Design review of a minibinder against a histidine kinase/HSP90-like ATPase domain

The target is a histidine kinase/HSP90-like ATPase domain-containing protein from Alphaproteobacteria.

Target sequence: MMAELDVKGTMHGFQDANVLISYSGYISDQTLEGISQGIKDIFESGPTKTRKSRKVFSVFVESAQNIIFYSGRRMAIEGTRDGAGYGAIFIQTTGEDAFSVLSSTIVLADKKDDFEGRLNSLMAMSDEDIDAAYEEQLMNQITGSEKGAGLGLFEIRRQVKTLSFEFEPDGEDFMLVMRADI

Starting binder sequence: VNEENLYRLLRKIYFILKWEIEFNKPEPTPETIFKALEGMDENVKEQAKAIMEAFDLSEEEFLEIILEFFKQ

All structures and binding outcomes here were computed, and none was measured.

1. The first variant changed binder Gly39 to Ser and Gln47 to Met. Gly39 had grazed target Arg54, while Gln47, in helix 3, had hydrogen-bonded to target Tyr134 and Glu155 and rested on Leu138. Bearing these edits, the binder was predicted to bind more strongly, and both were kept. Ser39 still only grazed Arg54, and Met47 lightly touched target Tyr134, Leu138 and Leu151. Methionine may suit that largely nonpolar patch, but neither edit was tested alone.

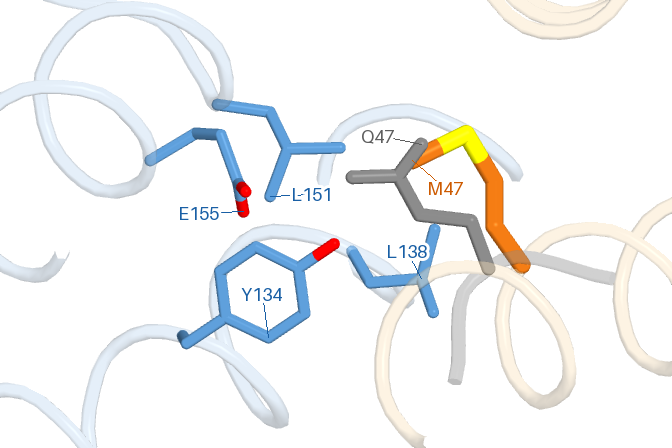
Gln47 to Met near target Tyr134, Leu138, Leu151 and Glu155, with the old side chain gray, the new orange and target residues blue. Here and below, any dashes link polar atoms that lie close in one sampled model; some don't hold up in repeat predictions, and the text doesn't count them.

2. Binder Asn2 went to His, Tyr7 to Asp and Glu22 to Gln. Asn2 had made a backbone hydrogen bond with target Ile142, and Tyr7 and Glu22 had lain against target Arg81 and Lys40, respectively. Put simply, the variant was predicted to stick less tightly than the best design so far. Asp7 gained a salt bridge to Arg81 and Gln22 stayed on Lys40, but His2 lost the backbone bond, possibly loosening the binder's N-terminus.

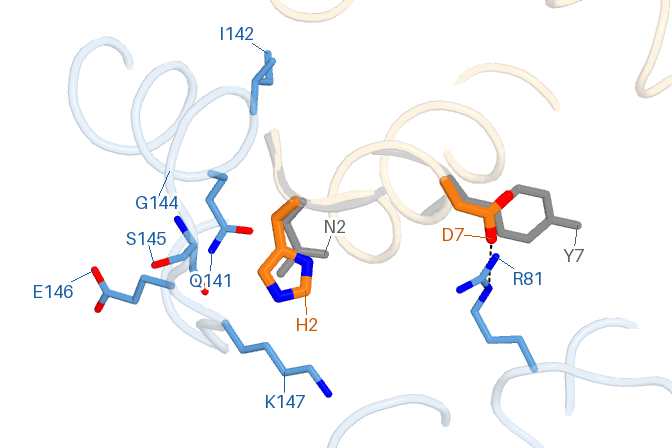
Asn2 to His and Tyr7 to Asp, near target Arg81, Gln141, Ile142 and Gly144.

3. Binder Glu22, against target Lys40, became Met, and Ser39, at the edge of target Arg54, became Asp. The predicted verdict on this pair was unfavorable. Met22 reached target Gln37 as well as Lys40, and Asp39 formed a backbone hydrogen bond with Arg54. These gains did not explain the decline, though removing a negative charge beside Lys40 may have contributed.

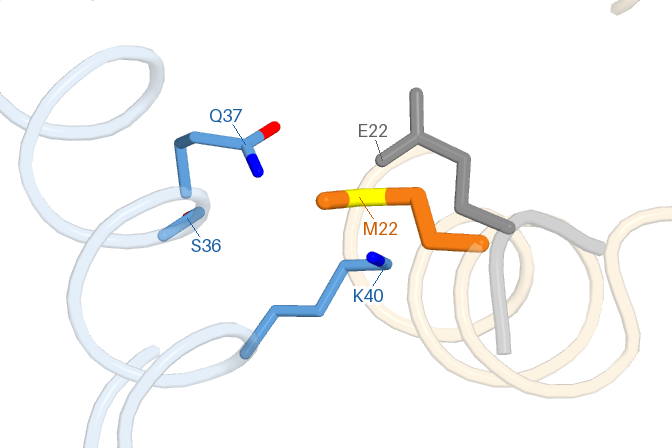
Glu22 to Met beside target Ser36, Gln37 and Lys40.

4. In binder helix 1, Arg8 went to Ser, Lys18 to Arg and Phe23 to Leu. Arg8 had leaned on target Phe69 and paired with Asp82, Lys18 had paired with target Glu33, and Phe23 had covered target Phe43 and Glu44. The result was a far looser predicted binder than the best design so far. It could not be placed reliably on the target, so its contacts were unknown. Losing the long, charged Arg8 was a plausible but unproven cause.

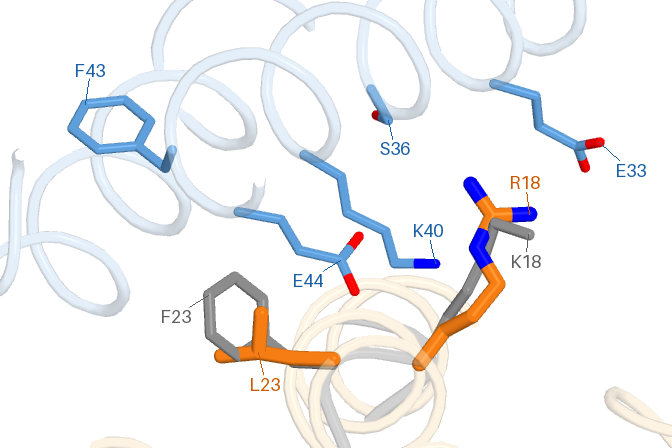
Phe23 to Leu and Lys18 to Arg, near target Glu33, Lys40, Phe43 and Glu44.

5. Binder Asn43, which touched target Tyr134 and Arg158 and hydrogen-bonded to Glu155, became Phe. With this edit, the predicted complex was about as tight as before, and Asn43 stayed. The ring lay against all three residues, and its backbone hydrogen-bonded to Tyr134. Added packing may have offset the lost bond to Glu155.

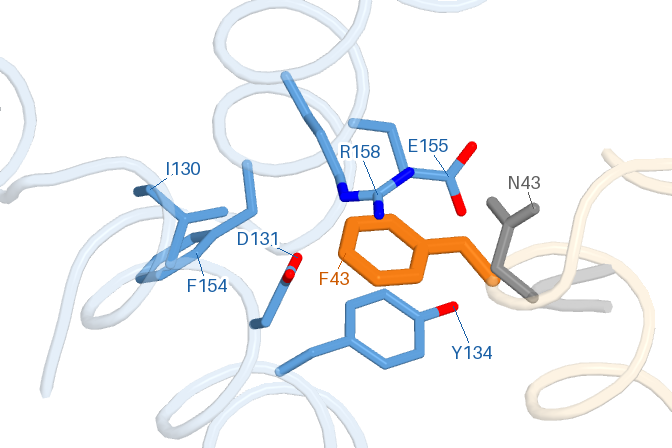
Asn43 to Phe among target Tyr134, Glu155 and Arg158.

6. Binder Trp19, nestled in helix 1 among target Ile39, Lys40, Phe43, Ser53, Arg54 and Phe57, became Phe. For this variant, the interface was predicted to bind worse. The smaller ring retained only Ile39, Lys40 and Phe57, and binder Arg11 and Tyr14 lost their bonds to target Glu33. In this setting, phenylalanine may have left the site underfilled.

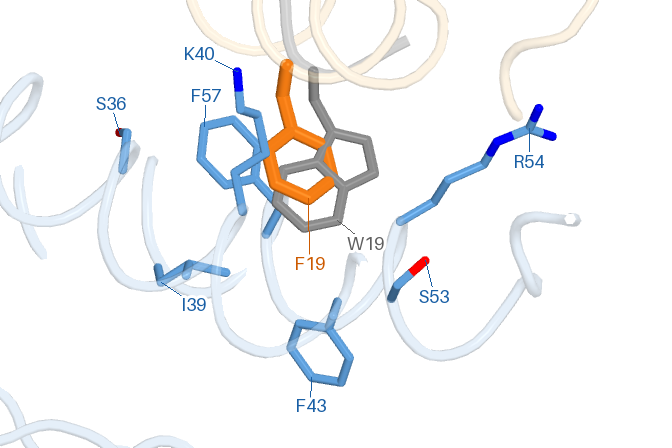
Trp19 to Phe beside target Ile39, Lys40, Phe43 and Phe57.

7. Binder Glu46 in helix 3, which only brushed target Leu138, became Arg. Bearing this substitution, the binder was predicted to bind more strongly and became the best design so far. Arg46 made only faint contact with target Glu135 and Leu138, so direct contacts explained little. The likely benefit was removing a negative charge near Glu135, which Glu46 had approached in the starting design.

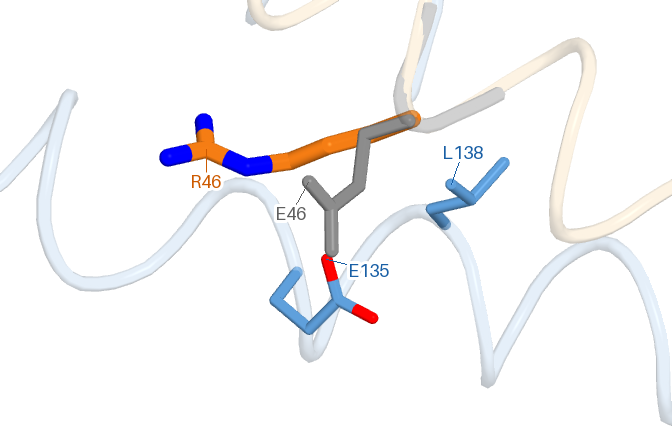
Glu46 to Arg near target Glu135 and Leu138.

8. Binder Val1, loosely against target Ile142 and Thr143, became Met, and Trp19, in its site by target Phe57, became Phe. Together, the edits were predicted to make the binder stick less tightly than the best design so far. Met1 was as peripheral as valine, while Phe19 gave up target Phe43 and Arg54. The longer first residue apparently offered nothing in return.

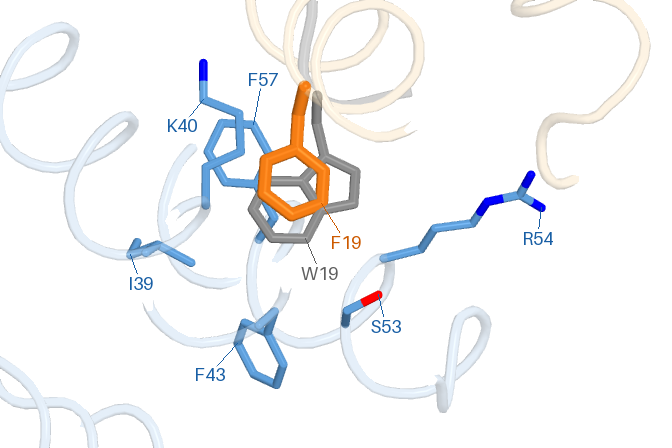
Trp19 to Phe beside target Phe43, Ser53, Arg54 and Phe57.

9. Binder Asn5 went to Gly, Trp19 to Phe and Met47 to Ser. Asn5 had hydrogen-bonded to the backbone of target Gln141, Trp19 had occupied the Phe57 site, and Met47 had skimmed target Tyr134, Leu138 and Glu155. The predicted binding verdict was unfavorable. Gly5 bonded to Gln141 through its backbone and Ser47 bonded to Tyr134, but binder Leu6 and Leu9 left target Ile142 and Gln141. Shrinking three side chains probably cost more packing than the new bonds repaid.

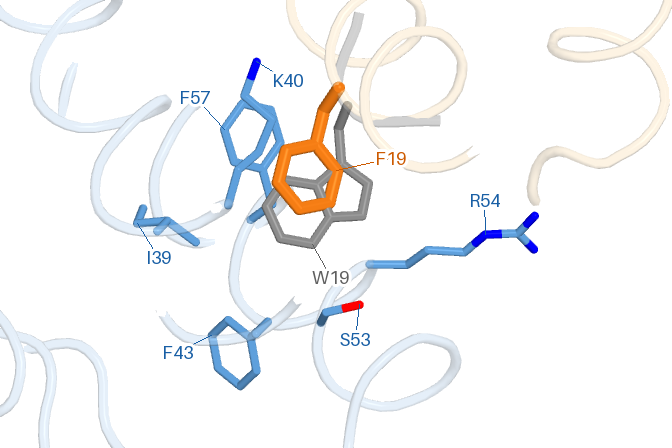
Trp19 to Phe with target Ile39, Lys40, Ser53 and Phe57.

10. Binder Lys12 went to Arg and Lys18 to Glu. Lys12 had formed a salt bridge with target Glu62 and touched Gln65, and Lys18 had paired with target Glu33. This variant was modelled as a far looser binder than the best design so far. Arg12 kept its partners and added a hydrogen bond to Gln65, whereas Glu18 held no lasting contact and binder Tyr14 also left Glu33. Repulsion between Glu18 and Glu33 was the likelier cause, although the edits were not separated.

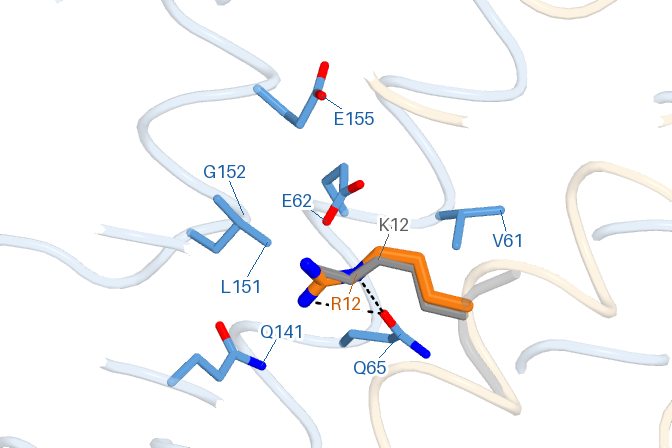
Lys12 to Arg near target Glu62, Gln65 and Glu155.

11. Binder Lys25, a loop residue just reaching target Glu44, became Arg, and Ala50, resting on target Leu138, became Val. When these edits were introduced, the predicted complex was weaker. Arg25 formed a salt bridge with Glu44, and Val50 additionally reached target Met139 and Ile142, though binder Ser39 lost a backbone bond to target Arg54. The contacts gave no clear explanation.

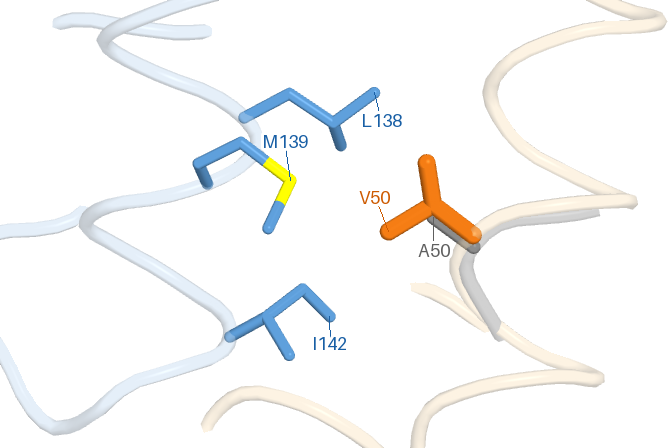
Ala50 to Val against target Leu138, Met139 and Ile142.

12. Binder Val1 went to Met, Leu9 to Ile and Trp19 to Phe. Val1 had grazed target Ile142 and Thr143, Leu9 had rested on target Gln141, and Trp19 had filled the Phe57 site. The interface was predicted to bind far worse. Ile9 shifted to target Leu151, and binder Asn2, Asn5 and Leu6 lost their holds on Gln141 and Ile142. Since variant 8 shared the other edits and fell less, the β-branched isoleucine probably helped unseat the start of helix 1.

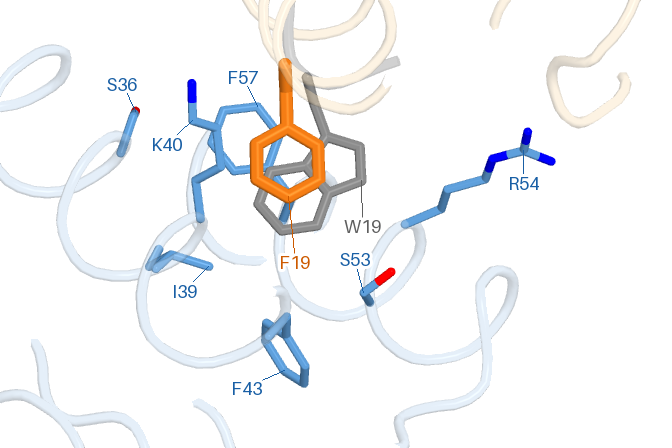
Trp19 to Phe among target Ser36, Ile39, Lys40 and Phe57.

13. Binder Trp19, still spanning target Phe43, Arg54 and Phe57, became Phe alone, now with Arg46 present. Bearing this edit, the binder was predicted to bind with about unchanged strength, and Trp19 stayed. Phe19 lost Phe43 and Arg54 but held target Ser53, unlike in variant 6, and binder Ser39 gained a hydrogen bond to Arg54. The smaller ring's cost seemed to depend on context, and the accompanying edits may have caused the declines in variants 8, 9 and 12.

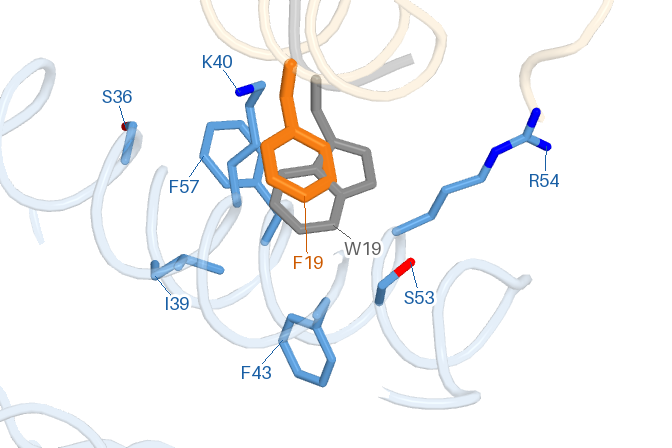
Trp19 to Phe near target Lys40, Phe43, Ser53 and Arg54.

14. Binder Ile16 went to Leu, Trp19 to Phe and Phe23 to Met, along one face of helix 1. Ile16 had scarcely reached target Phe57, Trp19 had sat against it, and Phe23 had covered target Phe43 and Glu44. Put simply, the binder was predicted to stick far more tightly, and all three edits were carried forward. Leu16 settled onto target Phe57 and Ser58, Phe19 touched Lys40, Ser53 and Phe57, and Met23 added Lys40. Phe19 alone had been neutral, so the gain probably came from its new neighbors or from their combined fit.

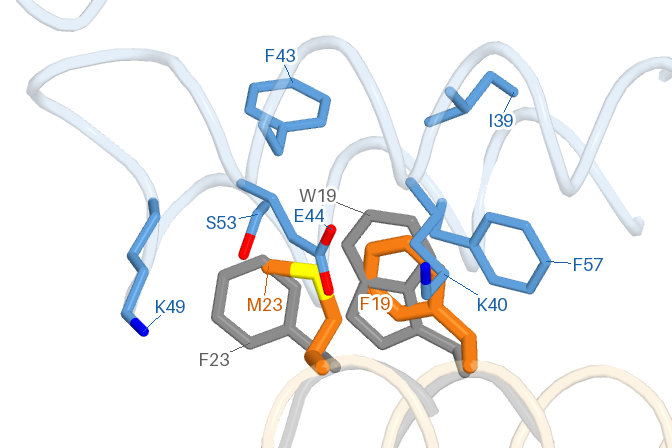
Trp19 to Phe and Phe23 to Met, near target Lys40, Phe43, Glu44 and Phe57.

15. Binder Glu20 went to Asn, Glu22 to Trp and Asn43 to Ile. Glu20 had paired with target Arg54, Glu22 had touched target Lys40, and Asn43 had hydrogen-bonded to target Glu155. The predicted verdict was strongly unfavorable. Trp22 and Ile43 broadened their contacts, but Asn20 lost the salt bridge and binder Leu16 left target Phe57. Removing two acids from this basic patch may have been costly, as may the bulk of Trp22.

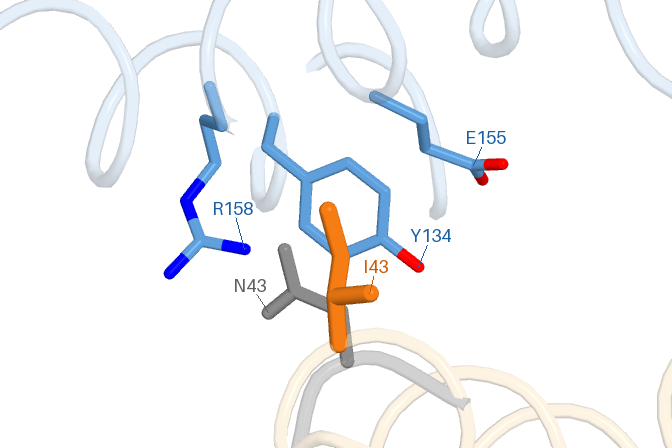
Asn43 to Ile beside target Tyr134, Glu155 and Arg158.

16. Binder Leu16, seated on target Phe57 and Ser58, became Ser. This single edit gave a far looser predicted binder than the best design so far. Ser16 made no persistent contact, and binder Asn2 and Leu6 also let go of target Ile142. A small polar side chain probably left Phe57 uncovered and the helix poorly anchored.

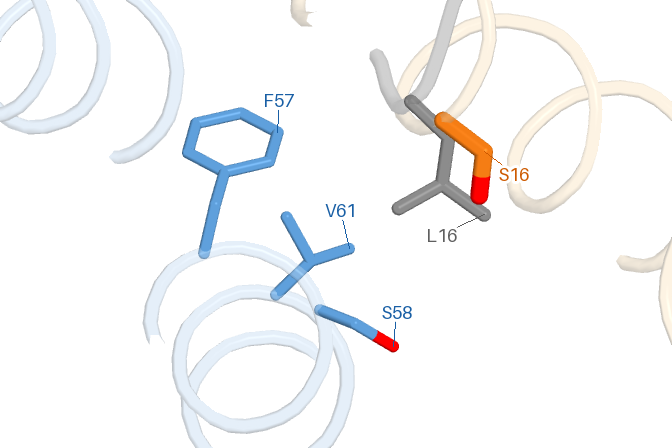
Leu16 to Ser near target Phe57, Ser58 and Val61.

17. Binder Arg46, by now in a salt bridge with target Glu135, became Leu. With this edit, the predicted complex was essentially no different, and Arg46 stayed. Leu46 lay against target Tyr134, Glu135 and Leu138. Packing apparently could replace the ion pair, consistent with variant 7 having gained mainly by removing glutamate.

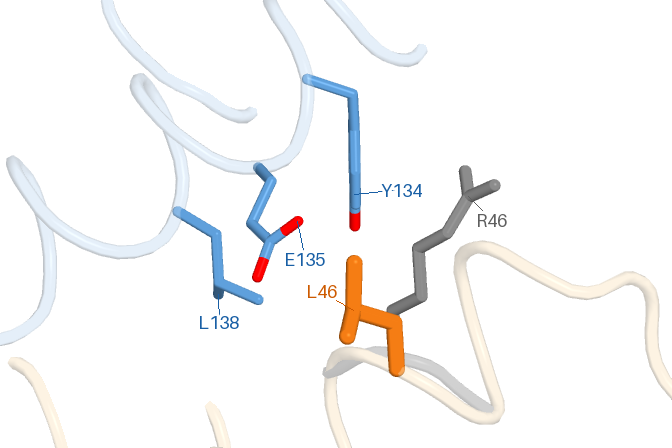
Arg46 to Leu against target Tyr134, Glu135 and Leu138.

Variant 14 was the best overall, with a confidently modelled interface and far stronger predicted binding than the start. It carried Leu16, Phe19, Met23, Ser39, Arg46 and Met47.

Final binder sequence: VNEENLYRLLRKIYFLLKFEIEMNKPEPTPETIFKALESMDENVKRMAKAIMEAFDLSEEEFLEIILEFFKQ

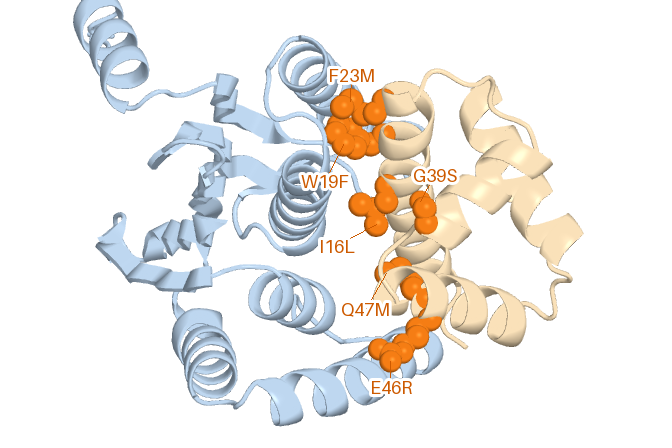
The final complex, with the target pale blue, the binder pale orange and side chains that differ from the start as orange spheres.

For this target, the predictions favor a nonpolar stripe on binder helix 1: leucine at 16 against target Phe57 and Ser58, an aromatic ring at 19 and, in combination with those, methionine at 23 over target Phe43. They also favor matched charges around it, although that evidence came from combined edits. Binder Arg8, Lys12 and Lys18 faced target Asp82, Glu62 and Glu33, while binder Glu20 and Glu22 faced target Arg54 and Lys40. Binder Asn2, Asn5, Leu6 and Leu9 appear worth keeping to hold target Gln141 and Ile142.

Helix 3 was more tolerant, accepting Asn or Phe at 43 and Arg or Leu at 46. The predictions argue against serine at 16 and glutamate at 46, and less directly against glutamate at 18 and isoleucine at 9. Extra contacts were not enough in themselves, as several variants gained them and still lost predicted affinity.